# Designing a nanobody against the toxin RelE

RelE is the toxin of a bacterial toxin–antitoxin pair, or addiction module.

Target sequence: MTQPLIVRAEAEADLAASKLWYDEQHEGLGARFVEEVDATFRRIEANPMAFSFVRGKLRRALVQRFPFGVFYVLTEPHIVVAAVLHAARDPRLWGKRQGAAR

The site comprises a strand (Leu5 to Val7), a helix bearing Glu12, Leu15 and Lys19, and another bearing Val34, Asp38, Phe41 and Glu45.

Starting nanobody: QVQLVESGGGSVQAGGSLRLSCAASGKTFSISQMGWFRQAPGKEREGVAALGKFFGKAYYADSVKGRFTVSLDNAKNTVYLQMNSLKPEDTALYYCAARGDYSRNVDAASLADYWGQGTQVTVSA

Predicted starting complex, target first:
């Protein structure tokens, strides 16, 4: 079986905020953003070790076409998505989410 | 805490349709995903369908794909299961389930935080 991918409540909140922001820029753009994030989840599920560490045990997979990263940890038996944040944000802020992914 | 109440079960002839409903009440803001499980006599409980409140993408067991449709009314905190082309092998006690985290597959819905009491679906030949 593939490792189950779990999206933490904080990461879902990140997505909701960003989707709303993109929808305010252009109708339907938020939906396209969420689609690309979902595609990124699929890439992580296909090969959870493919993406580099960015801090401690936290890994980052970049979202295509949008300047966002999906931040996750591997915690057997799960893949835990701890954040979905703008890729240009200070990497030190990502560490706060790593502990919550346990 | 969250309470789940199923309705819509009953008896139907093979080829028929039923629509199950599950209303959530209580601290529903803590729910990220809702779904359906079923258990036939002498068998283990199995995941049937799941739907995330944010992602909106539905996941189905292979045995029901193309015949069952899960949907969610966020305003009413109610998940539905439209069951079409019913077969005798769909006969089971159907449970509503909810969880605080979002899982991308039906199997992980077994990690549900809340369960309903179940509603019986009986499909006669």
């Amino acid at each position: 079986m593939t490792q189950p991918l779990i999206v933490r409540a904080e990461a879902e909140a990140d997505l909701a905020a960003s989707k709303l922001w993109y929808d305010e820029q252009h109708e339907g753009l938020g939906a396209r953003f969420v689609e690309e994030v979902d595609a990124t989840f699929r890439r992580i599920e296909a090969n959870p070790m493919a993406f580099s560490f960015v801090r401690g045990k936290l890994r980052r997979a970049l979202v295509q076409r949008f300047p966002f990263g999906v931040f996750y940890v591997l915690t057997e038996p799960h893949i835990v998505v701890a954040a979905v944040l703008h890729a240009a944000r200070d990497p030190r802020l990502w560490g706060k989410r790593q502990g919550a992914a346990r | 805490q969250v309470q789940l109440v199923e309705s819509g079960g009953g008896s139907v002839q093979a080829g028929g349709s039923l629509r199950l409903s599950c209303a959530a009440s209580g601290k529903t803001f803590s729910i990220s995903q809702m779904g359906w499980f079923r258990q036939a006599p002498g068998k283990e409980r199995e995941g049937v369908a799941a739907l995330g409140k944010f992602f909106g993408k539905a996941y189905y067991a292979d045995s029901v794909k193309g015949r069952f449709t899960v949907s969610l009314d966020n305003a009413k905190n109610t998940v539905y299961l439209q069951m079409n082309s019913l077969k005798p092998e769909d006969t089971a006690l159907y449970y509503c389930a909810a969880r605080g985290d979002y899982s991308r597959n039906v199997d992980a819905a077994s990690l549900a935080d809340y369960w309903g009491q179940g509603t019986q679906v009986t499909v006669s030949a």

Numbering is sequential along each chain. The binder's CDR2 rests Phe54 and Phe55 on the helices, while Tyr102 and Arg104 of CDR3 pair with the strand. All structures and outcomes are computed, and none is confirmed by experiment. Swaps are always in the binder, and each variant derives from the parent, the best design so far.

## Tyr102→Ser/Arg104→Thr/Ala109→Glu

Benchmarked against the parent, this variant ranks lower for predicted binding. In the parent, Tyr102 and Arg104 form backbone hydrogen bonds with RelE's Val7 and Leu5, and Arg104 makes salt bridges to Asp38 and Glu45, which threonine cannot do. Ala109 has no steady contact. The variant yields no reliable pose, so its own contacts are unknown.

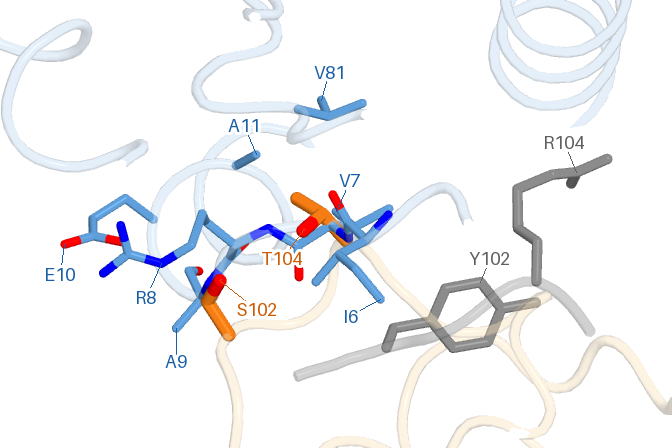
Arg104→Thr and Tyr102→Ser overlaid on the parent's pose near RelE's Ile6 to Ala11, with old side chains gray, new ones orange and target residues blue. The close-ups each come from a single predicted structure, whose polar contacts are dashed; the description keeps to bonds found in a majority of the models.

## Phe54→Leu/Tyr102→Ser

In silico, this variant's affinity declines relative to the parent. Phe54 covers RelE's Glu12, Leu15, Ala16, Lys19 and Val34, and Tyr102 lies against Val7. Both replacements are smaller, but with the complex unresolved, the cause is unclear.

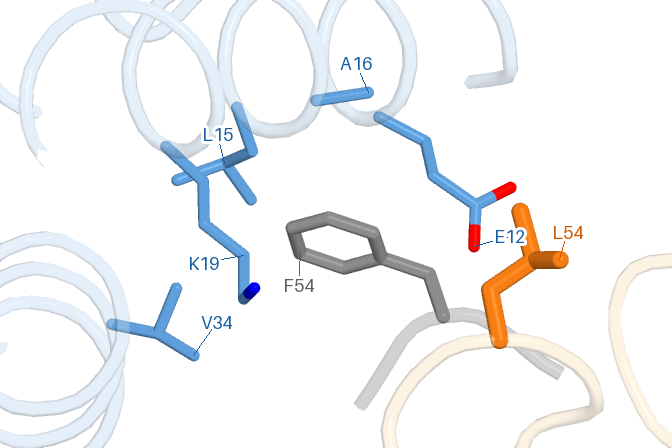
Phe54→Leu overlaid on the parent's pose, with RelE's Leu15, Ala16 and Lys19.

## Phe54→Leu/Arg104→Thr

Leucine enters at 54 and threonine at 104, and predicted affinity falls. No dependable pose emerges. Besides its charge, Arg104 has a long stem that lies along RelE's Leu5 and Phe41, and threonine is probably too short to replace it.

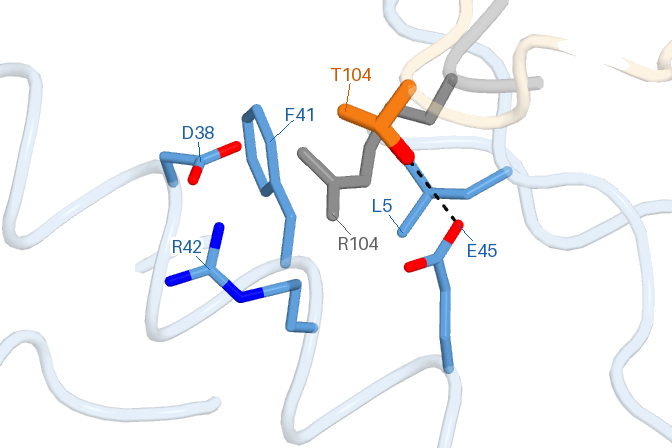
Arg104→Thr, with RelE's Leu5, Asp38, Phe41 and Glu45.

## Phe55→Leu/Leu111→His

This variant ranks below the parent for predicted binding, and its placement is uncertain. Phe55 sits among RelE's Val7, Leu15, Val34 and Phe41, a hydrophobic patch that leucine may fill less fully. Leu111 only grazes the target's His78, though its swap could also contribute.

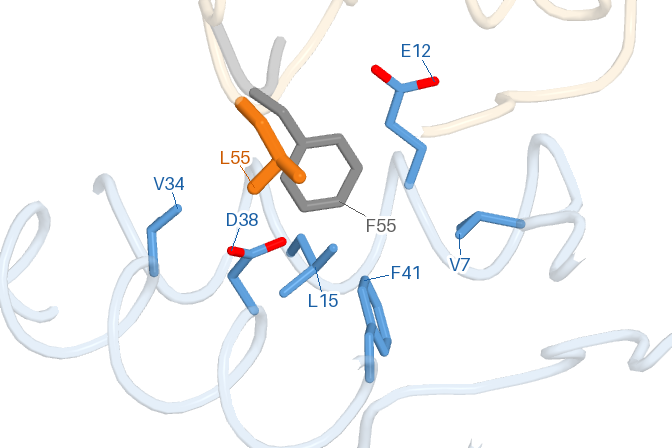
Phe55→Leu, with RelE's Val7, Leu15, Val34 and Phe41.

## Ser32→Ala/Phe55→Tyr/Arg104→Val

Computed affinity declines with these swaps, and the binder finds no settled pose. Alanine removes the CDR1 hydroxyl that bonds to RelE's Glu12, tyrosine brings a hydroxyl to the hydrophobic patch, and valine removes the charge at 104. Their effects cannot be separated.

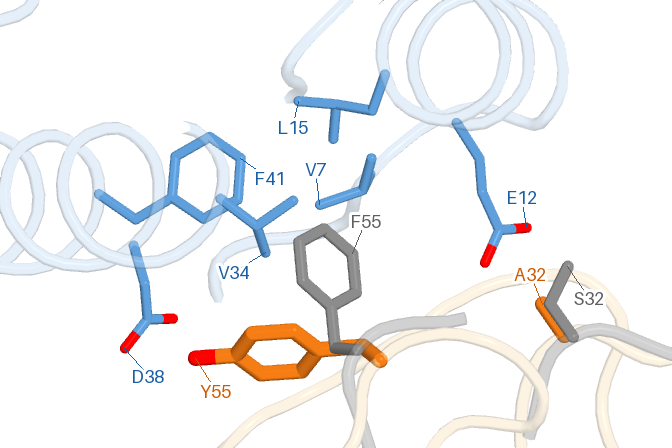
Phe55→Tyr and Ser32→Ala overlaid on the parent's pose, with RelE's Glu12, Leu15 and Phe41.

## Phe54→Leu/Tyr102→Ser/Ser103→Ala

With these swaps, predicted affinity rises sharply, and the variant becomes the parent. Leu54 retains contact with RelE's Leu15, Ala16 and Lys19. Ser102 keeps the backbone bond to Val7 and gains a hydrogen bond to Glu12, while Ser32 loses its own and simply rests against that glutamate. Phe55 trades contact with Val7 for Asp38.

The first two swaps ranked lower on their own, so Ser103→Ala makes the difference in this background. The contacts do not show why, since either residue at 103 only brushes the target's Leu5 and Ile6.

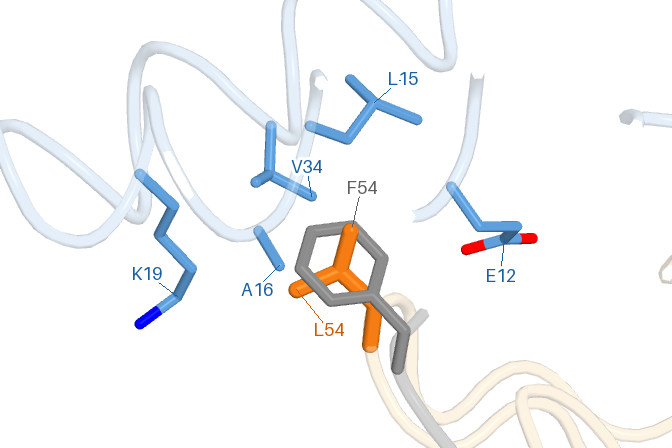
Phe54→Leu, with RelE's Glu12, Leu15, Ala16, Lys19 and Val34.

## Phe55→Val/Asp101→Ser/Ser102→Ala

Benchmarked against the parent, this variant ranks far lower for predicted binding and lacks a credible pose. Valine offers the hydrophobic patch much less surface than Phe55. Serine cannot keep Asp101's salt bridge to RelE's Arg8, and alanine lacks Ser102's hydroxyl for Glu12.

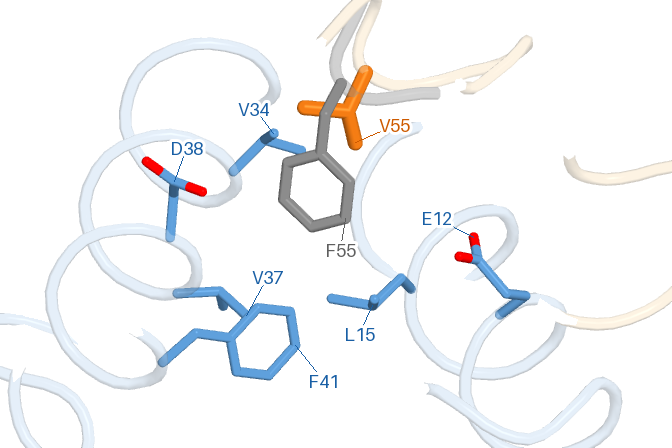
Phe55→Val overlaid on the parent's pose, with RelE's Leu15, Val34 and Phe41.

## Asp101→Trp/Ser102→Lys/Arg104→Phe

In silico, affinity drops steeply relative to the parent, leaving no trustworthy complex. Bulky side chains at 101 and 102 may crowd the stretch that meets RelE's Val7 and Arg8, and phenylalanine cannot pair with Asp38 or Glu45.

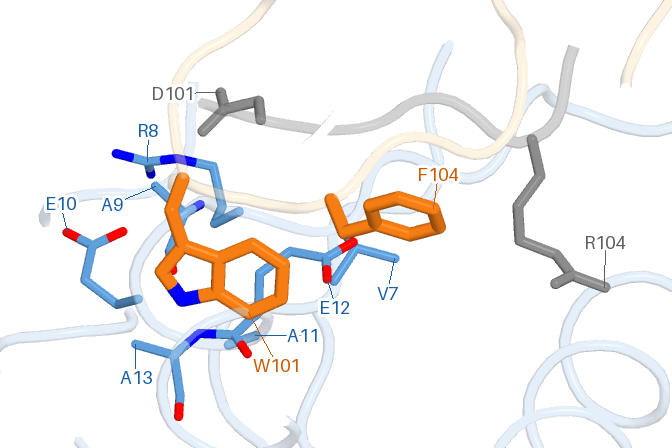
Arg104→Phe and Asp101→Trp overlaid on the parent's pose, with RelE's Val7 to Ala13.

## Gly100→Lys/Asp101→Gly

CDR3 is modified at 100 and 101, and predicted affinity rises, making this variant the parent. Gly101 gives up the salt bridge to RelE's Arg8 and a hydrogen bond to the Ala9 backbone, but also removes a negative charge near Glu10. Lys100, like the glycine before it, only skims Ala9 and Glu12, while Phe55 gains contact with Val37. Less repulsion or a more pliable loop may explain the gain, but neither swap is tested alone.

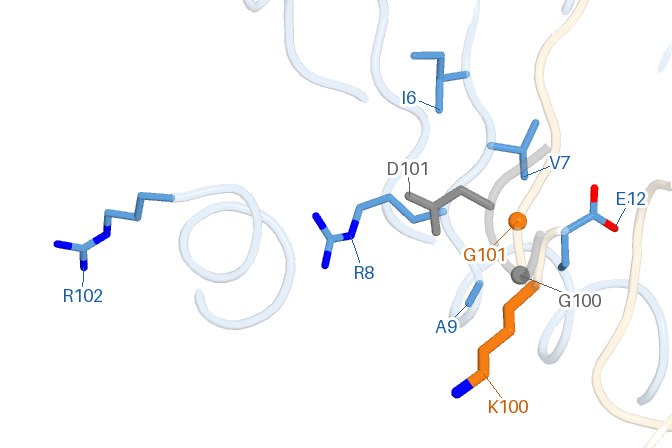
Asp101→Gly and Gly100→Lys, with RelE's Arg8, Ala9 and Glu12.

## Ser32→Ala/Ala58→Thr/Arg104→Thr

This variant ranks far below the parent for predicted binding. Ala32 rests on RelE's Glu12 as serine did, and position 58 has no steady contact either way. Thr104 stays paired with Leu5 and hydrogen-bonds to Glu45, but the salt bridges and the Phe41 contact disappear, which is the likeliest cost.

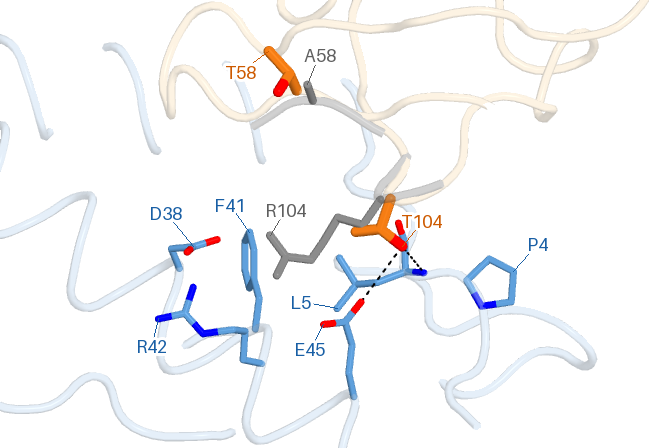
Arg104→Thr and Ala58→Thr, with RelE's Leu5, Asp38, Phe41 and Glu45.

## Lys53→Ile/Arg104→Thr

Computed affinity declines steeply, and the pose becomes unreliable. Lys53 in CDR2 has no lasting contact with RelE, so suspicion falls on the loss of Arg104's charge and reach, although isoleucine could also disturb CDR2.

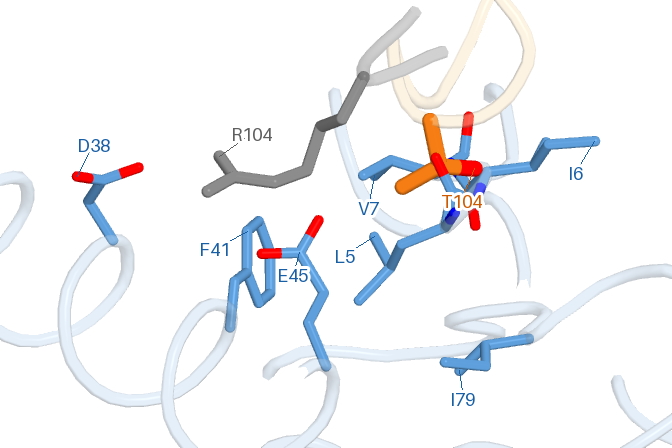
Arg104→Thr overlaid on the parent's pose, with RelE's Leu5, Asp38, Phe41 and Glu45.

## Ser32→Ala/Gly52→Ala/Arg104→Thr

With alanines at 32 and 52 and threonine at 104, predicted affinity falls sharply. Ala32 keeps the contact with RelE's Glu12, and position 52 stays off the target. Thr104 again holds Leu5 and bonds to Glu45, but reaches neither Asp38 nor Phe41, suggesting that a neutral hydrogen bond is a poor substitute for arginine.

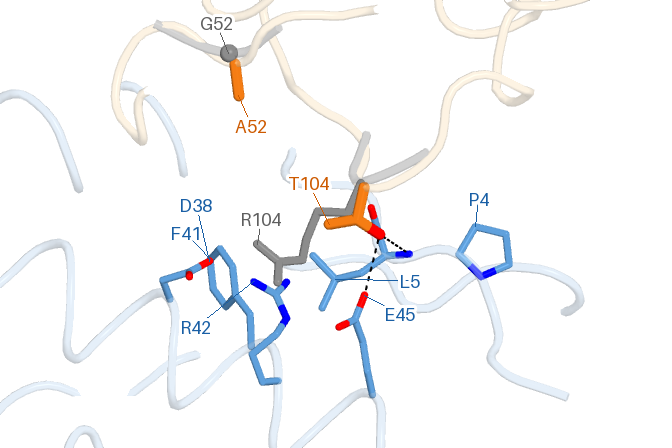
Arg104→Thr and Gly52→Ala, with RelE's Leu5, Asp38, Phe41 and Glu45.

## Leu54→Gly/Asn105→Ala

Benchmarked against the parent, this variant ranks far lower for predicted binding, with no well-defined pose. Leu54 now covers RelE's Leu15, Lys19 and Val34, whereas Asn105 hardly meets Pro4. Glycine would leave that helical surface bare, plausibly the greater loss.

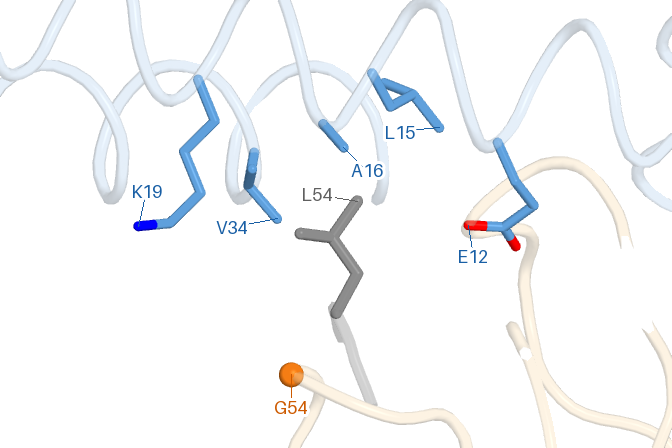
Leu54→Gly overlaid on the parent's pose, with RelE's Leu15, Lys19 and Val34.

## Leu54→Lys/Arg104→Phe

In silico, affinity falls far below the parent's, and the binder cannot be placed with confidence. Lysine would put a positive charge beside RelE's Lys19 and hydrophobic Leu15, while phenylalanine leaves Asp38 and Glu45 without Arg104's charge. Either could be responsible.

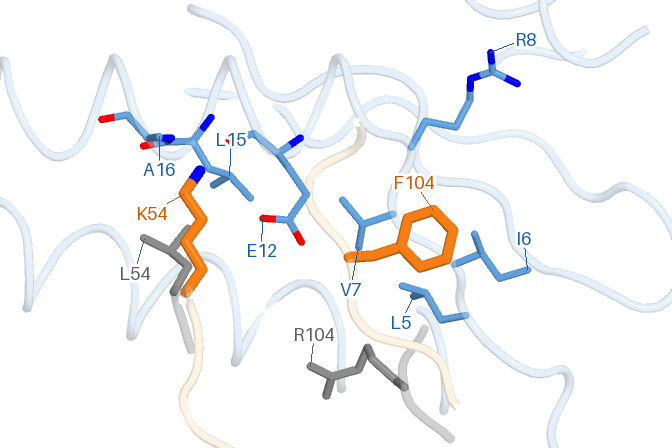
Arg104→Phe and Leu54→Lys overlaid on the parent's pose, with RelE's Leu5 to Arg8, Glu12 and Leu15.

## Ser32→Ala/Gly52→Ala/Asn105→Thr

These swaps raise predicted affinity, and the variant becomes the parent. Ala32 still lies against RelE's Glu12 and Ala52 has no steady contact, but Thr105 settles onto Pro4, which asparagine only brushed. Arg99 gains a hydrogen bond to the target's Val7 backbone, Lys100 contacts Ala9, and Ser102 contacts Val7. CDR3 appears to seat more closely, though no single swap can be credited. The same alanines accompanied Arg104→Thr earlier, further implicating threonine at 104 in that decline.

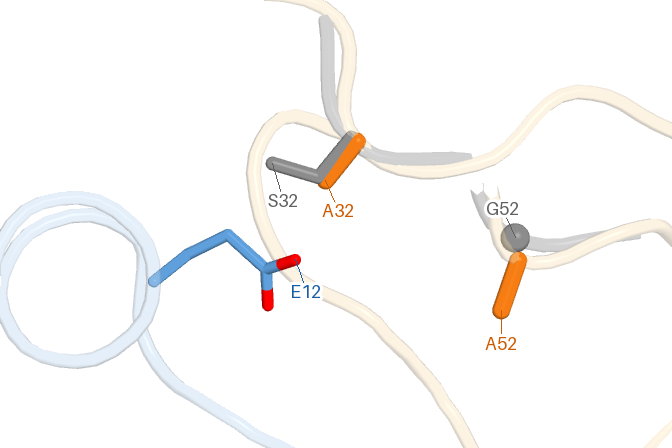
Ser32→Ala and Gly52→Ala, with RelE's Glu12.

## Ala58→Thr/Arg104→Thr

This variant ranks lower than the parent for predicted binding. Thr58 stays clear of RelE, and Thr104 keeps Leu5 but exchanges the salt bridges and Phe41 contact for a hydrogen bond to Glu45. Arg99's bond to Val7 also goes, as do Ser102's packing on Val7 and its backbone bond to Glu12. Arg104 may therefore help position the rest of the loop.

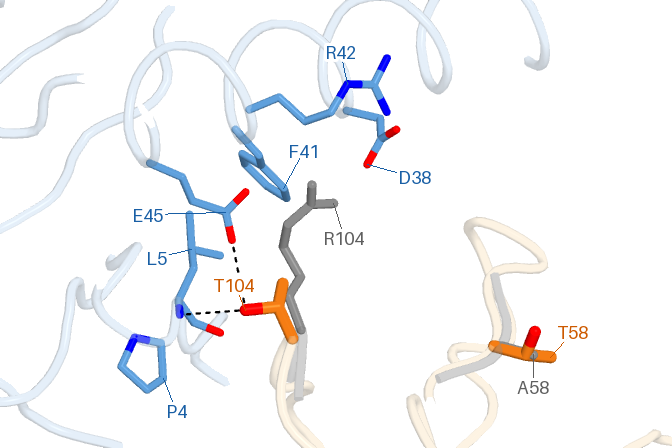
Arg104→Thr and Ala58→Thr, with RelE's Pro4, Leu5, Asp38 and Glu45.

## Gly101→Asp/Arg104→Gly/Asp113→Leu

Computed affinity declines steeply relative to the parent. Asp101 restores the salt bridge to RelE's Arg8, but Gly104 retains only a glancing contact with Leu5, and Leu113 forfeits Asp113's salt bridge to the target's Arg102. The binder's Arg99, Lys100 and Ser102 also lose contacts with Val7 or Ala9. The regained charge pair apparently cannot offset these losses.

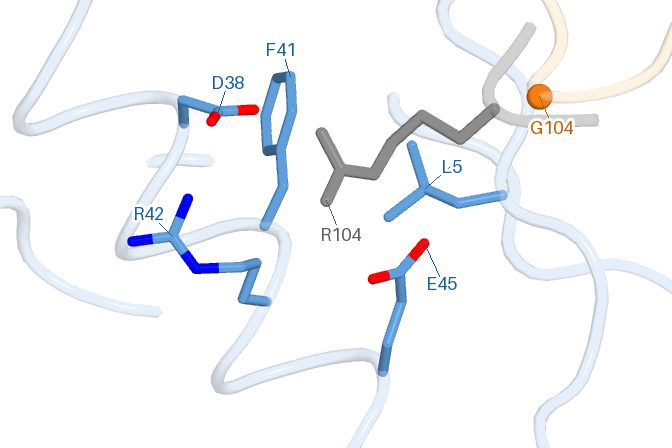
Arg104→Gly, with RelE's Leu5, Asp38, Phe41 and Glu45.

## What RelE asks of a binder

The best design carries Ser32→Ala/Gly52→Ala/Phe54→Leu/Gly100→Lys/Asp101→Gly/Tyr102→Ser/Ser103→Ala/Asn105→Thr. It ranks far above the start for predicted binding, with a confidently modelled interface.

Final sequence: QVQLVESGGGSVQAGGSLRLSCAASGKTFSIAQMGWFRQAPGKEREGVAALAKLFGKAYYADSVKGRFTVSLDNAKNTVYLQMNSLKPEDTALYYCAARKGSARTVDAASLADYWGQGTQVTVSA

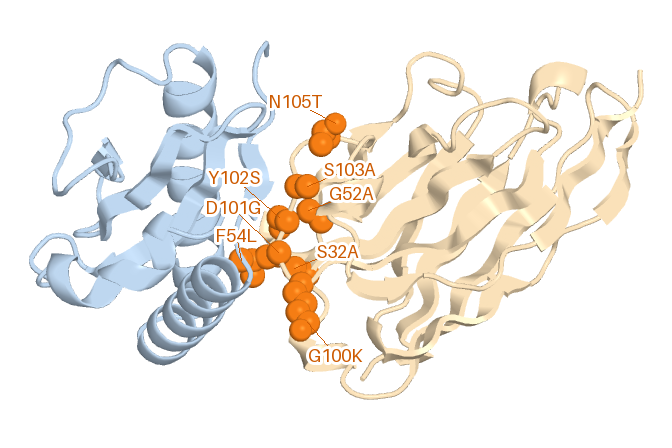
The final complex, with RelE pale blue, the nanobody pale orange and side chains that differ from the start as orange spheres.

The predictions favor a CDR3 that pairs with RelE's strand through the backbones of binder positions 102 and 104. Arginine suits 104, lying along the target's Leu5 and Phe41 and forming salt bridges with Asp38 and Glu45. Every variant replacing it ranks lower, although each carries other swaps. Small residues suit the neighboring positions: glycine at 101, serine at 102 to bond with Glu12, alanine at 103 against Ile6, and threonine at 105 against Pro4.

In CDR2, the predictions favor hydrophobic cover for the target's helices, with leucine at 54 over Leu15, Lys19 and Val34, and phenylalanine at 55 over Leu15, Val34, Val37 and Phe41. Around this core, the binder's Lys57 pairs with RelE's Asp38, and its Asp113 with RelE's Arg102.

The changes to avoid, judging from swaps made in combination, are a neutral residue at 104, a smaller or hydroxyl-bearing side chain at 55, glycine or lysine at 54, and bulk at both 101 and 102.